Changing a minibinder against a DUF4180 protein

The target is a DUF4180 domain-containing protein from Cytophagales, and the sequence shown may be one domain of it.

Target sequence: MNHSLHNINGQVIAELHANGTIIRDAQQFLEIMMNLPADKMVIHQACIDESFFDLRSGLAGEILQKVVNYSRQLGIVGDFSSYESKSLRDFIRESNKSNTVVFVSTLGDALKRLSA

The site is mostly helical. One stretch of the target presents Arg56, Gly61, Leu64, Gln65 and Val68. Another presents Phe91 among polar and charged residues, including Lys86, Ser87, Asp90, Glu94, Ser95 and Lys97.

The binder is a 75-residue helical minibinder that meets this site mainly through its first two helices.

Starting design: MTIYEAIYKYAKKNGLDKSQVYLLIIFAGQLDEEDIEEIEALSDEGMLKVVKEIAEANGNLSDEEVKELIEKYKN

Structure prediction before any mutation:
């Protein structure tokens, strides 16, 4: 799996690198997460199927359950400002109140939130 | 208060684990937008009671049962 490791405040965070979408279901996500050499991972928005951002698909819930069930943390880097769904915006805002799963606009912000 | 705020508030007050929280989030994300709007039009107390019934049912409620809960807690 193509990734970079970042060491921030003694904490190792794996940044996933991909050309386009490689996460299309929760099982693919789990396999990727378990193959990374860190408990904290960052993915870029383009790596994950757009259905993640349609809460009715169930993909976000399934993936986030894997993150929690395996005691991991996830940062998603992207631009979420254009989503019109109130439910999705509300979900992102509430998720961002903790450091378990964060949605941020830059890698730097993701690394800061996951190393806090 | 949004339905997601109510879910997290209920979960914190009642000691739900994170897996239980995300089960509620999955259920809420699959609701019709109209039903979410009606739930969010309830009082904060009413909304928390709706969330409580969803949690007790483990997110296993039909669209009709959700509409019944909305009506039950409108006051």

Each mutant is made from the best design so far and compared with it, and all changes are in the binder. Structures and binding outcomes alike are computed, and none has been measured.

1. Q: What consequence do S19W, I26K and L31A have for binding? A: Predicted binding becomes much weaker. Originally, Ile26 in binder helix 2 rests against target Gly61 and Gln65, while binder Ser19 and Leu31 only graze the site. The mutant cannot be placed reliably, so its contacts offer no explanation. The starting design stays.

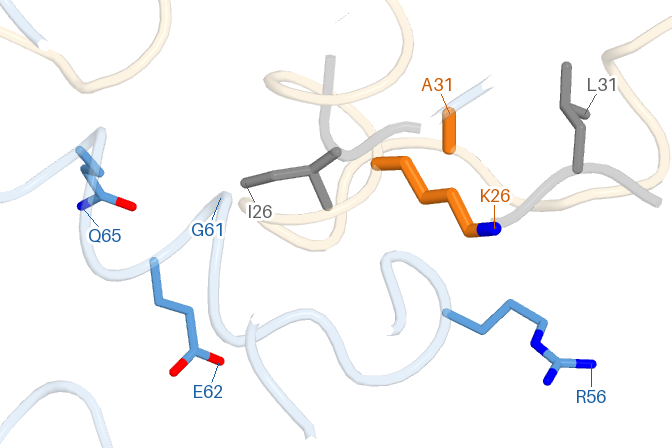
I26K and L31A near target Arg56, Gly61 and Gln65, with old side chains in gray, new ones in orange and target residues in blue. Each close-up shows one of several predicted models, with close polar atoms joined by dashes; the description keeps to bonds found in a majority of the models.

2. Q: Is binding lower or higher after S19N, I25F and E37K? A: Much higher, by prediction. In binder helix 2, Asn19 settles against target Val68, while Phe25 only brushes target Phe91, where isoleucine had packed. Binder Lys37 makes no lasting contact. Nearby, binder Tyr22 gains a hydrogen bond to target Ser95 and contact with target Val101. Better seating of this tyrosine may explain the gain, though no single change can be credited. All three are carried forward.

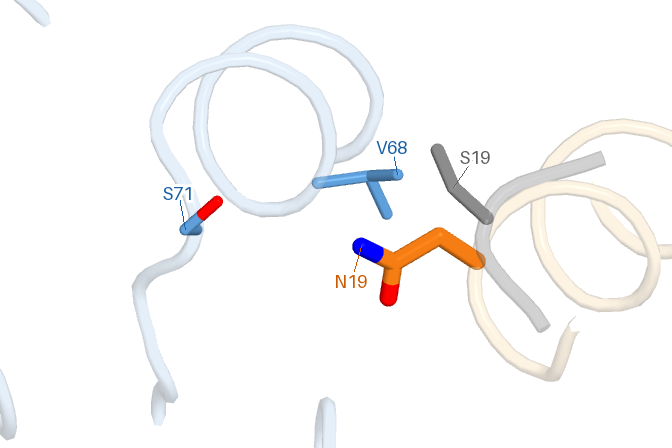
S19N near target Val68 and Ser71, with the old binder laid onto the new pose.

3. Q: Is binding preserved in the mutant with I26Y and Q30Y? A: No, it is predicted to fall sharply. Binder Ile26 had fitted against target Gly61, Leu64 and Gln65, and binder Gln30 had made a backbone hydrogen bond with target Arg56. Two aromatic rings may be too bulky here, but no dependable model of the complex emerges. Neither change is kept.

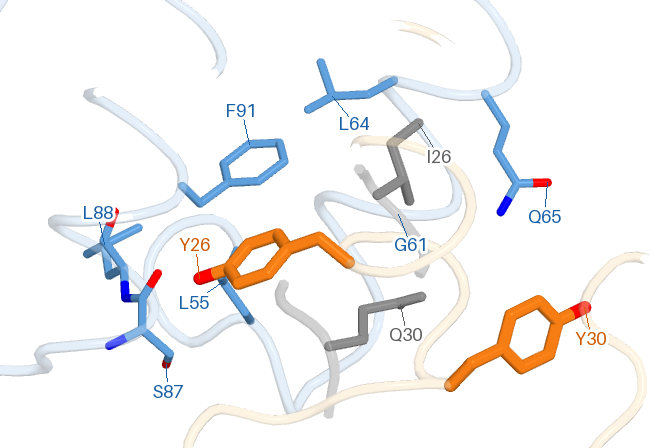
I26Y and Q30Y laid onto the earlier design's pose, near target Leu55, Gly61, Gln65 and Phe91.

4. Q: Are Y4R and D63S likely to harm binding? A: Yes, severe harm is predicted. Tyr4 in binder helix 1 had lain against target Asp90 and Glu94, and Asp63 in binder helix 5 had formed a salt bridge with target Arg56. Either loss could matter, and the mutant's placement is uncertain. Both changes are dropped.

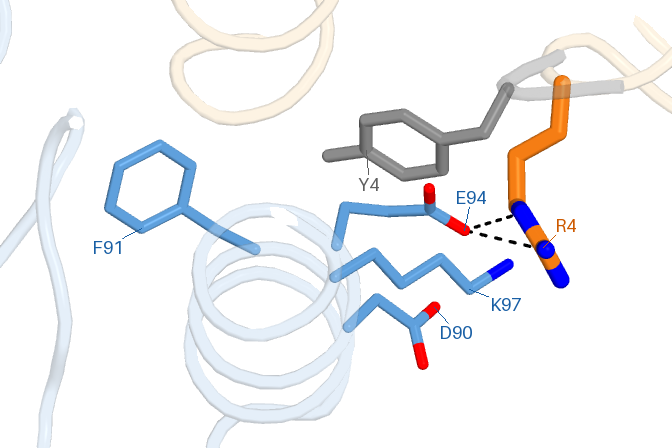
Y4R near target Asp90, Phe91, Glu94 and Lys97.

5. Q: Is complex formation favoured or disfavoured by I26Q and E33W? A: Strongly disfavoured in the calculation. Glu33 in binder helix 3 had hydrogen-bonded to target Ser85 and Ser87 and to the backbone of target Lys86 and Ser87. Tryptophan cannot accept such bonds as a carboxylate does, and the packing side chain of binder Ile26 is replaced too. With no reliable structure, the cause stays open. The mutant is set aside.

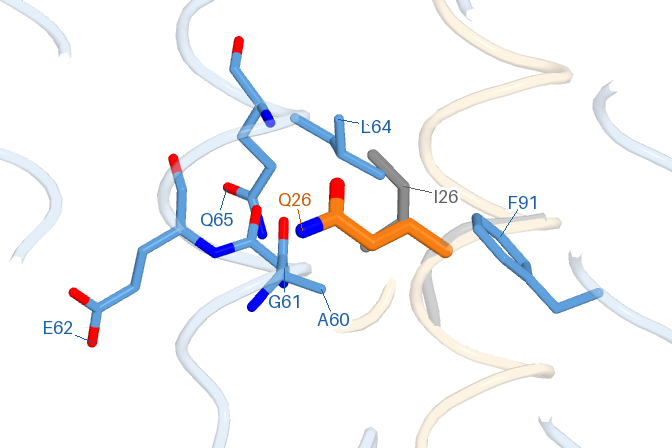
I26Q laid onto the earlier design's pose, near target Gly61, Leu64 and Gln65.

6. Q: Do Y4K and Y22W raise, lower or preserve binding? A: They lower predicted binding greatly. Binder Lys4 forms a salt bridge with target Asp90 but lies near the like charge of target Arg93. Binder Trp22 keeps the bond to target Ser95 and spreads over target Leu64 and Phe91, yet binder Leu23, Ile26 and Gln30 all lose contacts. The larger ring may displace helix 2, or the ring at binder position 4 may be missed. Neither change is kept.

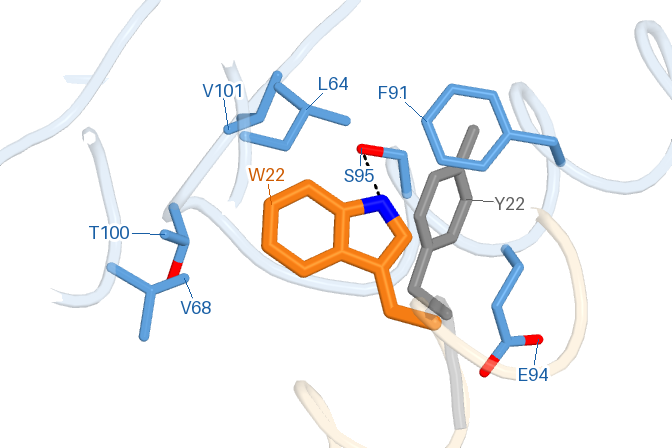
Y22W among target Leu64, Val68, Phe91 and Ser95, with the old binder laid onto the new pose.

7. Q: What do L23K, F25I and L31M do to binding? A: Modelled binding becomes much weaker. Binder Leu23 had leaned on target Gln65 and Val68, whereas lysine hardly reaches the glutamine. Binder Ile25 packs against target Phe91, and Met31 in the binder's loop has no stable contact. Losing a nonpolar partner for target Val68 is one plausible cause. The best design so far stands.

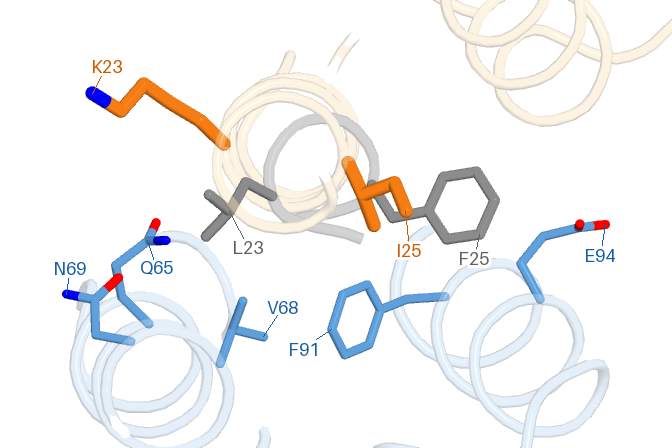
L23K and F25I near target Gln65, Val68, Phe91 and Glu94.

8. Q: Is binding lower or higher after Y8R and E38Q? A: Higher, as computed. Tyr8 in binder helix 1 had only skimmed target Glu94 and Lys97. Arginine lies along that glutamate, forms a salt bridge with it and hydrogen-bonds to its backbone. Binder Tyr4 also regains a hydrogen bond to target Ser87. Binder position 38 has no steady contact before or after, so the arginine is the likelier cause, though it is not tested alone. Both changes are carried forward.

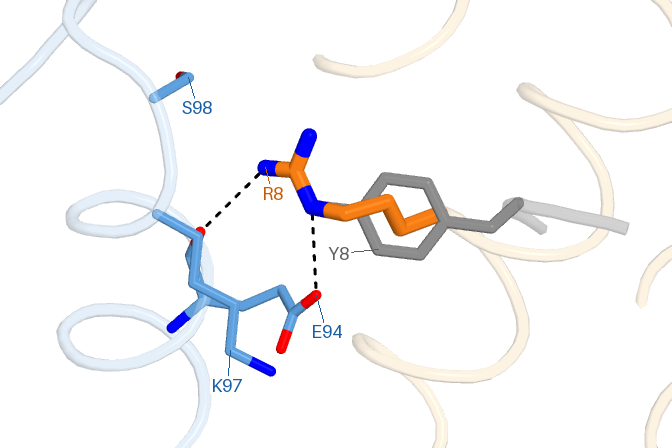
Y8R near target Glu94, Lys97 and Ser98.

9. Q: Is binding preserved with Y4K, E5Y and Q30L? A: No, a large reduction is predicted. Binder Tyr4 had covered target Ser87, Asp90, Phe91 and Glu94, binder Glu5 had paired with target Lys97, and binder Gln30 had bonded with target Arg56. The mutant finds no trustworthy position, so the effects cannot be separated. It is set aside.

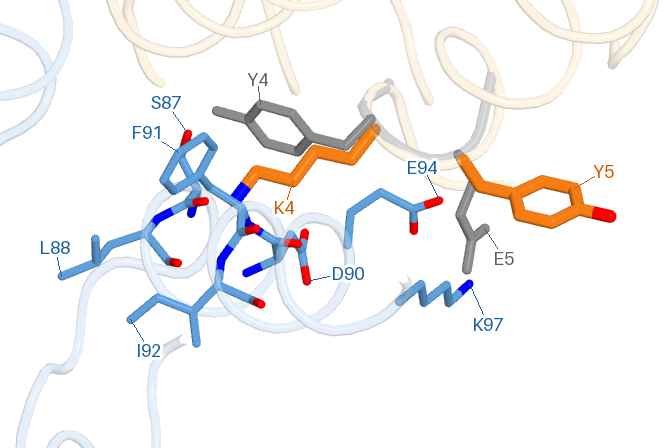
Y4K and E5Y laid onto the earlier design's pose, near target Ser87, Asp90, Glu94 and Lys97.

10. Q: Are R8L and I26V likely to harm binding? A: Yes, the expected loss is large. Binder Leu8 still touches target Glu94 but cannot pair with its charge. The shorter binder Val26 keeps contact with target Gly61 and loses target Gln65. Both losses may contribute, and neither change is kept.

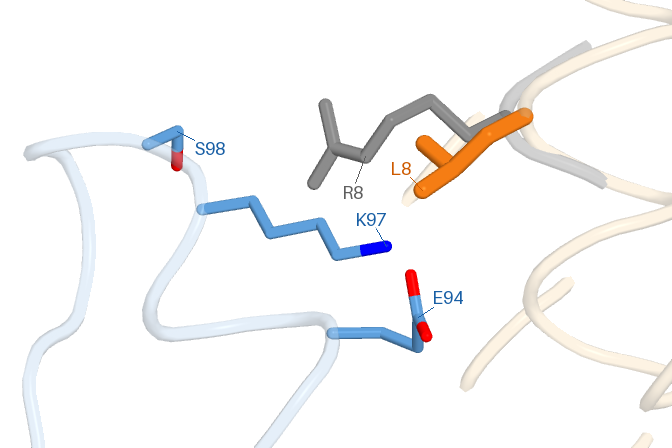
R8L near target Glu94, Lys97 and Ser98.

11. Q: Is complex formation favoured or disfavoured by E5K and D32G? A: Neither; the prediction is about the same. Binder position 5 gives up both its salt bridge with target Lys97 and its closeness to the like-charged target Glu94, effects that may cancel. Binder loop position 32 still only grazes target Arg56. Binder Tyr4 loses its bond to target Ser87, while packing is gained elsewhere. The best design so far stays.

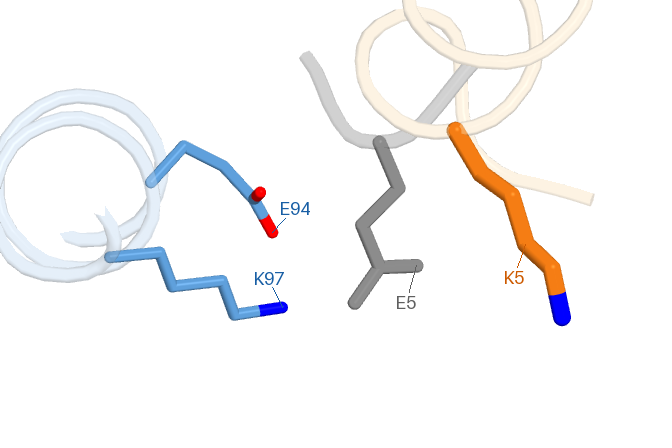
E5K near target Glu94 and Lys97.

12. Q: Do Y22F and E33D raise, lower or preserve binding? A: They lower computed binding sharply. Binder Phe22 still occupies the patch of target Leu64, Val68, Phe91 and Val101, but has no hydroxyl to bond with target Ser95. The shorter binder Asp33 bonds to target Ser87 instead of Ser85. The missing hydroxyl is a reasonable suspect, though the shifted acid may share the blame. Both changes are dropped.

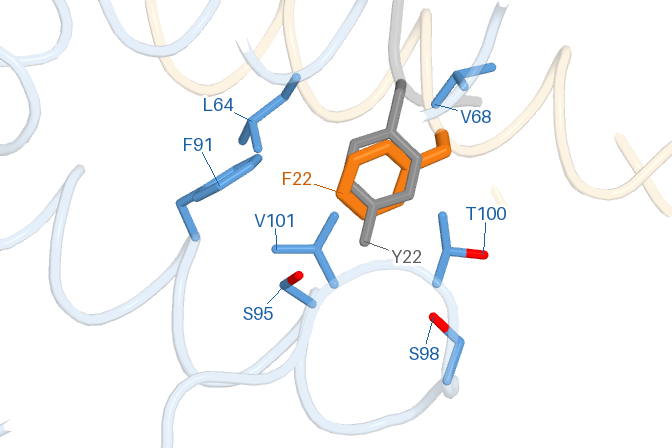
Y22F among target Leu64, Val68, Phe91, Ser95 and Val101.

13. Q: What consequence do E5D, Y22I and I26L have for binding? A: It is predicted to become much weaker. Binder Ile22 keeps target Leu64 and Val68 but loses target Phe91, Ser95, Thr100 and Val101, suggesting that it is too short to span the patch. Binder Asp5 falls out of contact, and binder Leu26 shifts from target Gln65 toward target Ala60 and Phe91. None of the changes is kept.

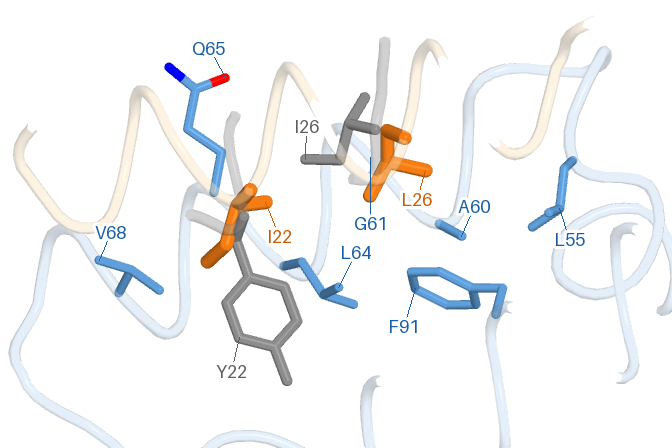
Y22I and I26L near target Ala60, Gly61, Leu64, Val68 and Phe91.

14. Q: Is binding lower or higher after Y4N and Q30S? A: Much lower in the model. Binder Asn4 touches only target Glu94, where tyrosine had also reached target Ser87, Asp90 and Phe91. Binder Ser30 retains the backbone hydrogen bond with target Arg56, so the lost ring seems the likelier cause. The mutant is set aside.

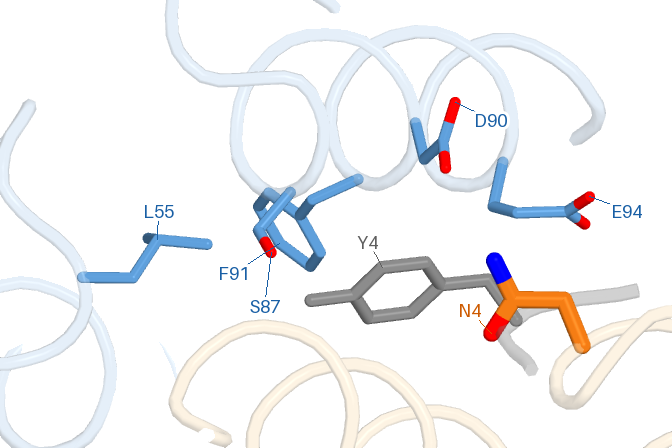
Y4N near target Ser87, Asp90, Phe91 and Glu94.

15. Q: Is binding preserved with I26N and D32E? A: Preserved and improved, by prediction. Binder Asn26 still sits against target Gly61 and adds hydrogen bonds to that residue's backbone and to target Gln65. Glycine leaves its backbone exposed, which may suit a short amide. Binder Asn19 and Leu23 also gain backbone hydrogen bonds with target Gln65, while binder Glu32, like the aspartate, scarcely meets target Arg56. Both changes are carried forward.

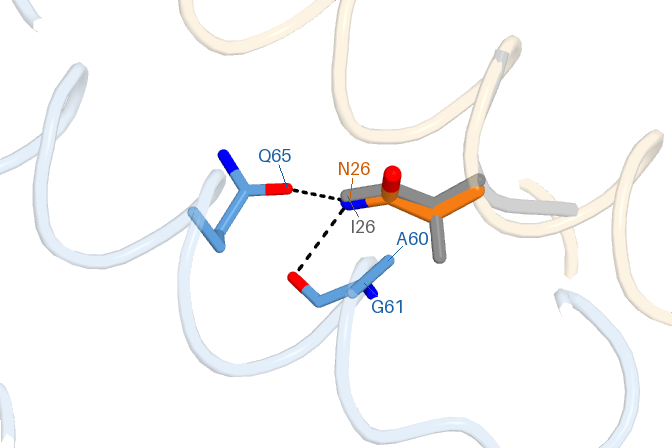
I26N near target Ala60, Gly61 and Gln65.

16. Q: Are N19S and E32D likely to harm binding? A: No, they are predicted to be roughly neutral. Binder Ser19 keeps the backbone bond with target Gln65 and trades packing against target Val68 for a hydrogen bond to target Asn69. Restoring binder Asp32 has no evident cost, which points to binder Asn26 as the source of the previous gain. The best design so far stays.

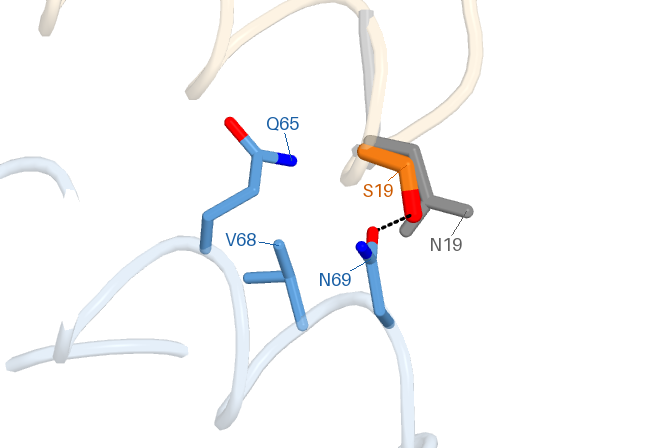
N19S near target Gln65, Val68 and Asn69.

17. Q: Is complex formation favoured or disfavoured by N19M, N26H and E40W? A: Strongly disfavoured, as modelled. Binder His26 still bonds to the backbone of target Gly61, but neither it nor binder Met19 bonds with target Gln65. Trp40 in binder helix 3 lies against target Lys86, where glutamate had made a salt bridge. These lost polar contacts may together explain the drop. None of the changes is kept.

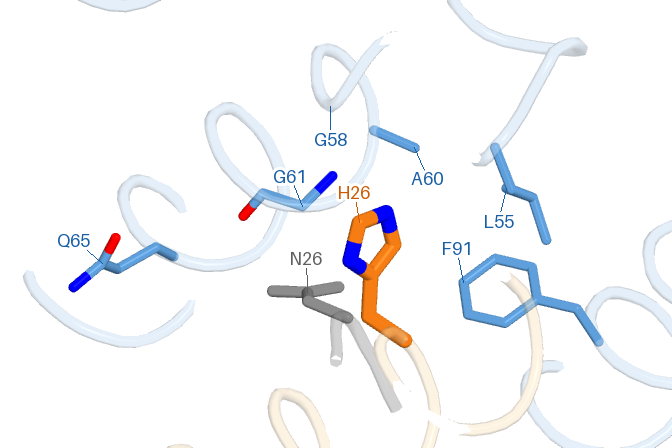
N26H near target Gly58, Gly61, Gln65 and Phe91.

The best design overall is mutant 15, which carries Y8R, S19N, I25F, I26N, D32E, E37K and E38Q. It is predicted to bind far better than the starting design, and its interface is modelled with confidence.

Final design: MTIYEAIRKYAKKNGLDKNQVYLLFNFAGQLEEEDIKQIEALSDEGMLKVVKEIAEANGNLSDEEVKELIEKYKN

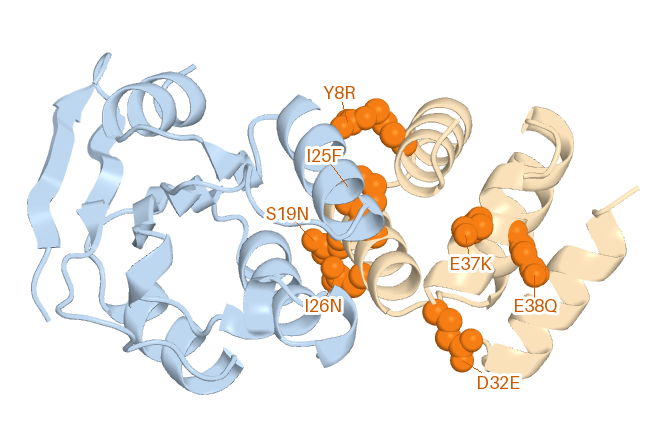
The final complex, with the target in pale blue, the binder in pale orange and side chains that differ from the start as orange spheres.

What does this target want from a binder? Because the changes come in groups, the preferences at single positions are inferences. In binder helix 2, the predictions favour tyrosine at position 22, with its ring on target Leu64, Val68, Phe91 and Val101 and its hydroxyl available to target Ser95. They favour asparagine at binder position 26, bonding to both target Gly61 and Gln65, with support from binder Leu23, Phe25 and Gln30. In binder helix 1, they favour tyrosine at position 4 across target Asp90 and Phe91, and arginine at position 8 opposite target Glu94. In binder helix 3, glutamates at positions 33 and 40 suit target Ser85 and Lys86 respectively.

Binder positions 5, 19 and 32 appear to tolerate some variation. The predictions argue against mutants that put a basic or small residue at binder position 4, enlarge Tyr22 or remove its hydroxyl or ring, or strip the charge from positions 8, 33 or 40. At binder position 26, polarity alone does not seem enough: mutants with glutamine, histidine or lysine all fare badly, as do those with tyrosine, leucine or valine, so the predictions favour a side chain with both the length and the hydrogen-bonding groups to fit.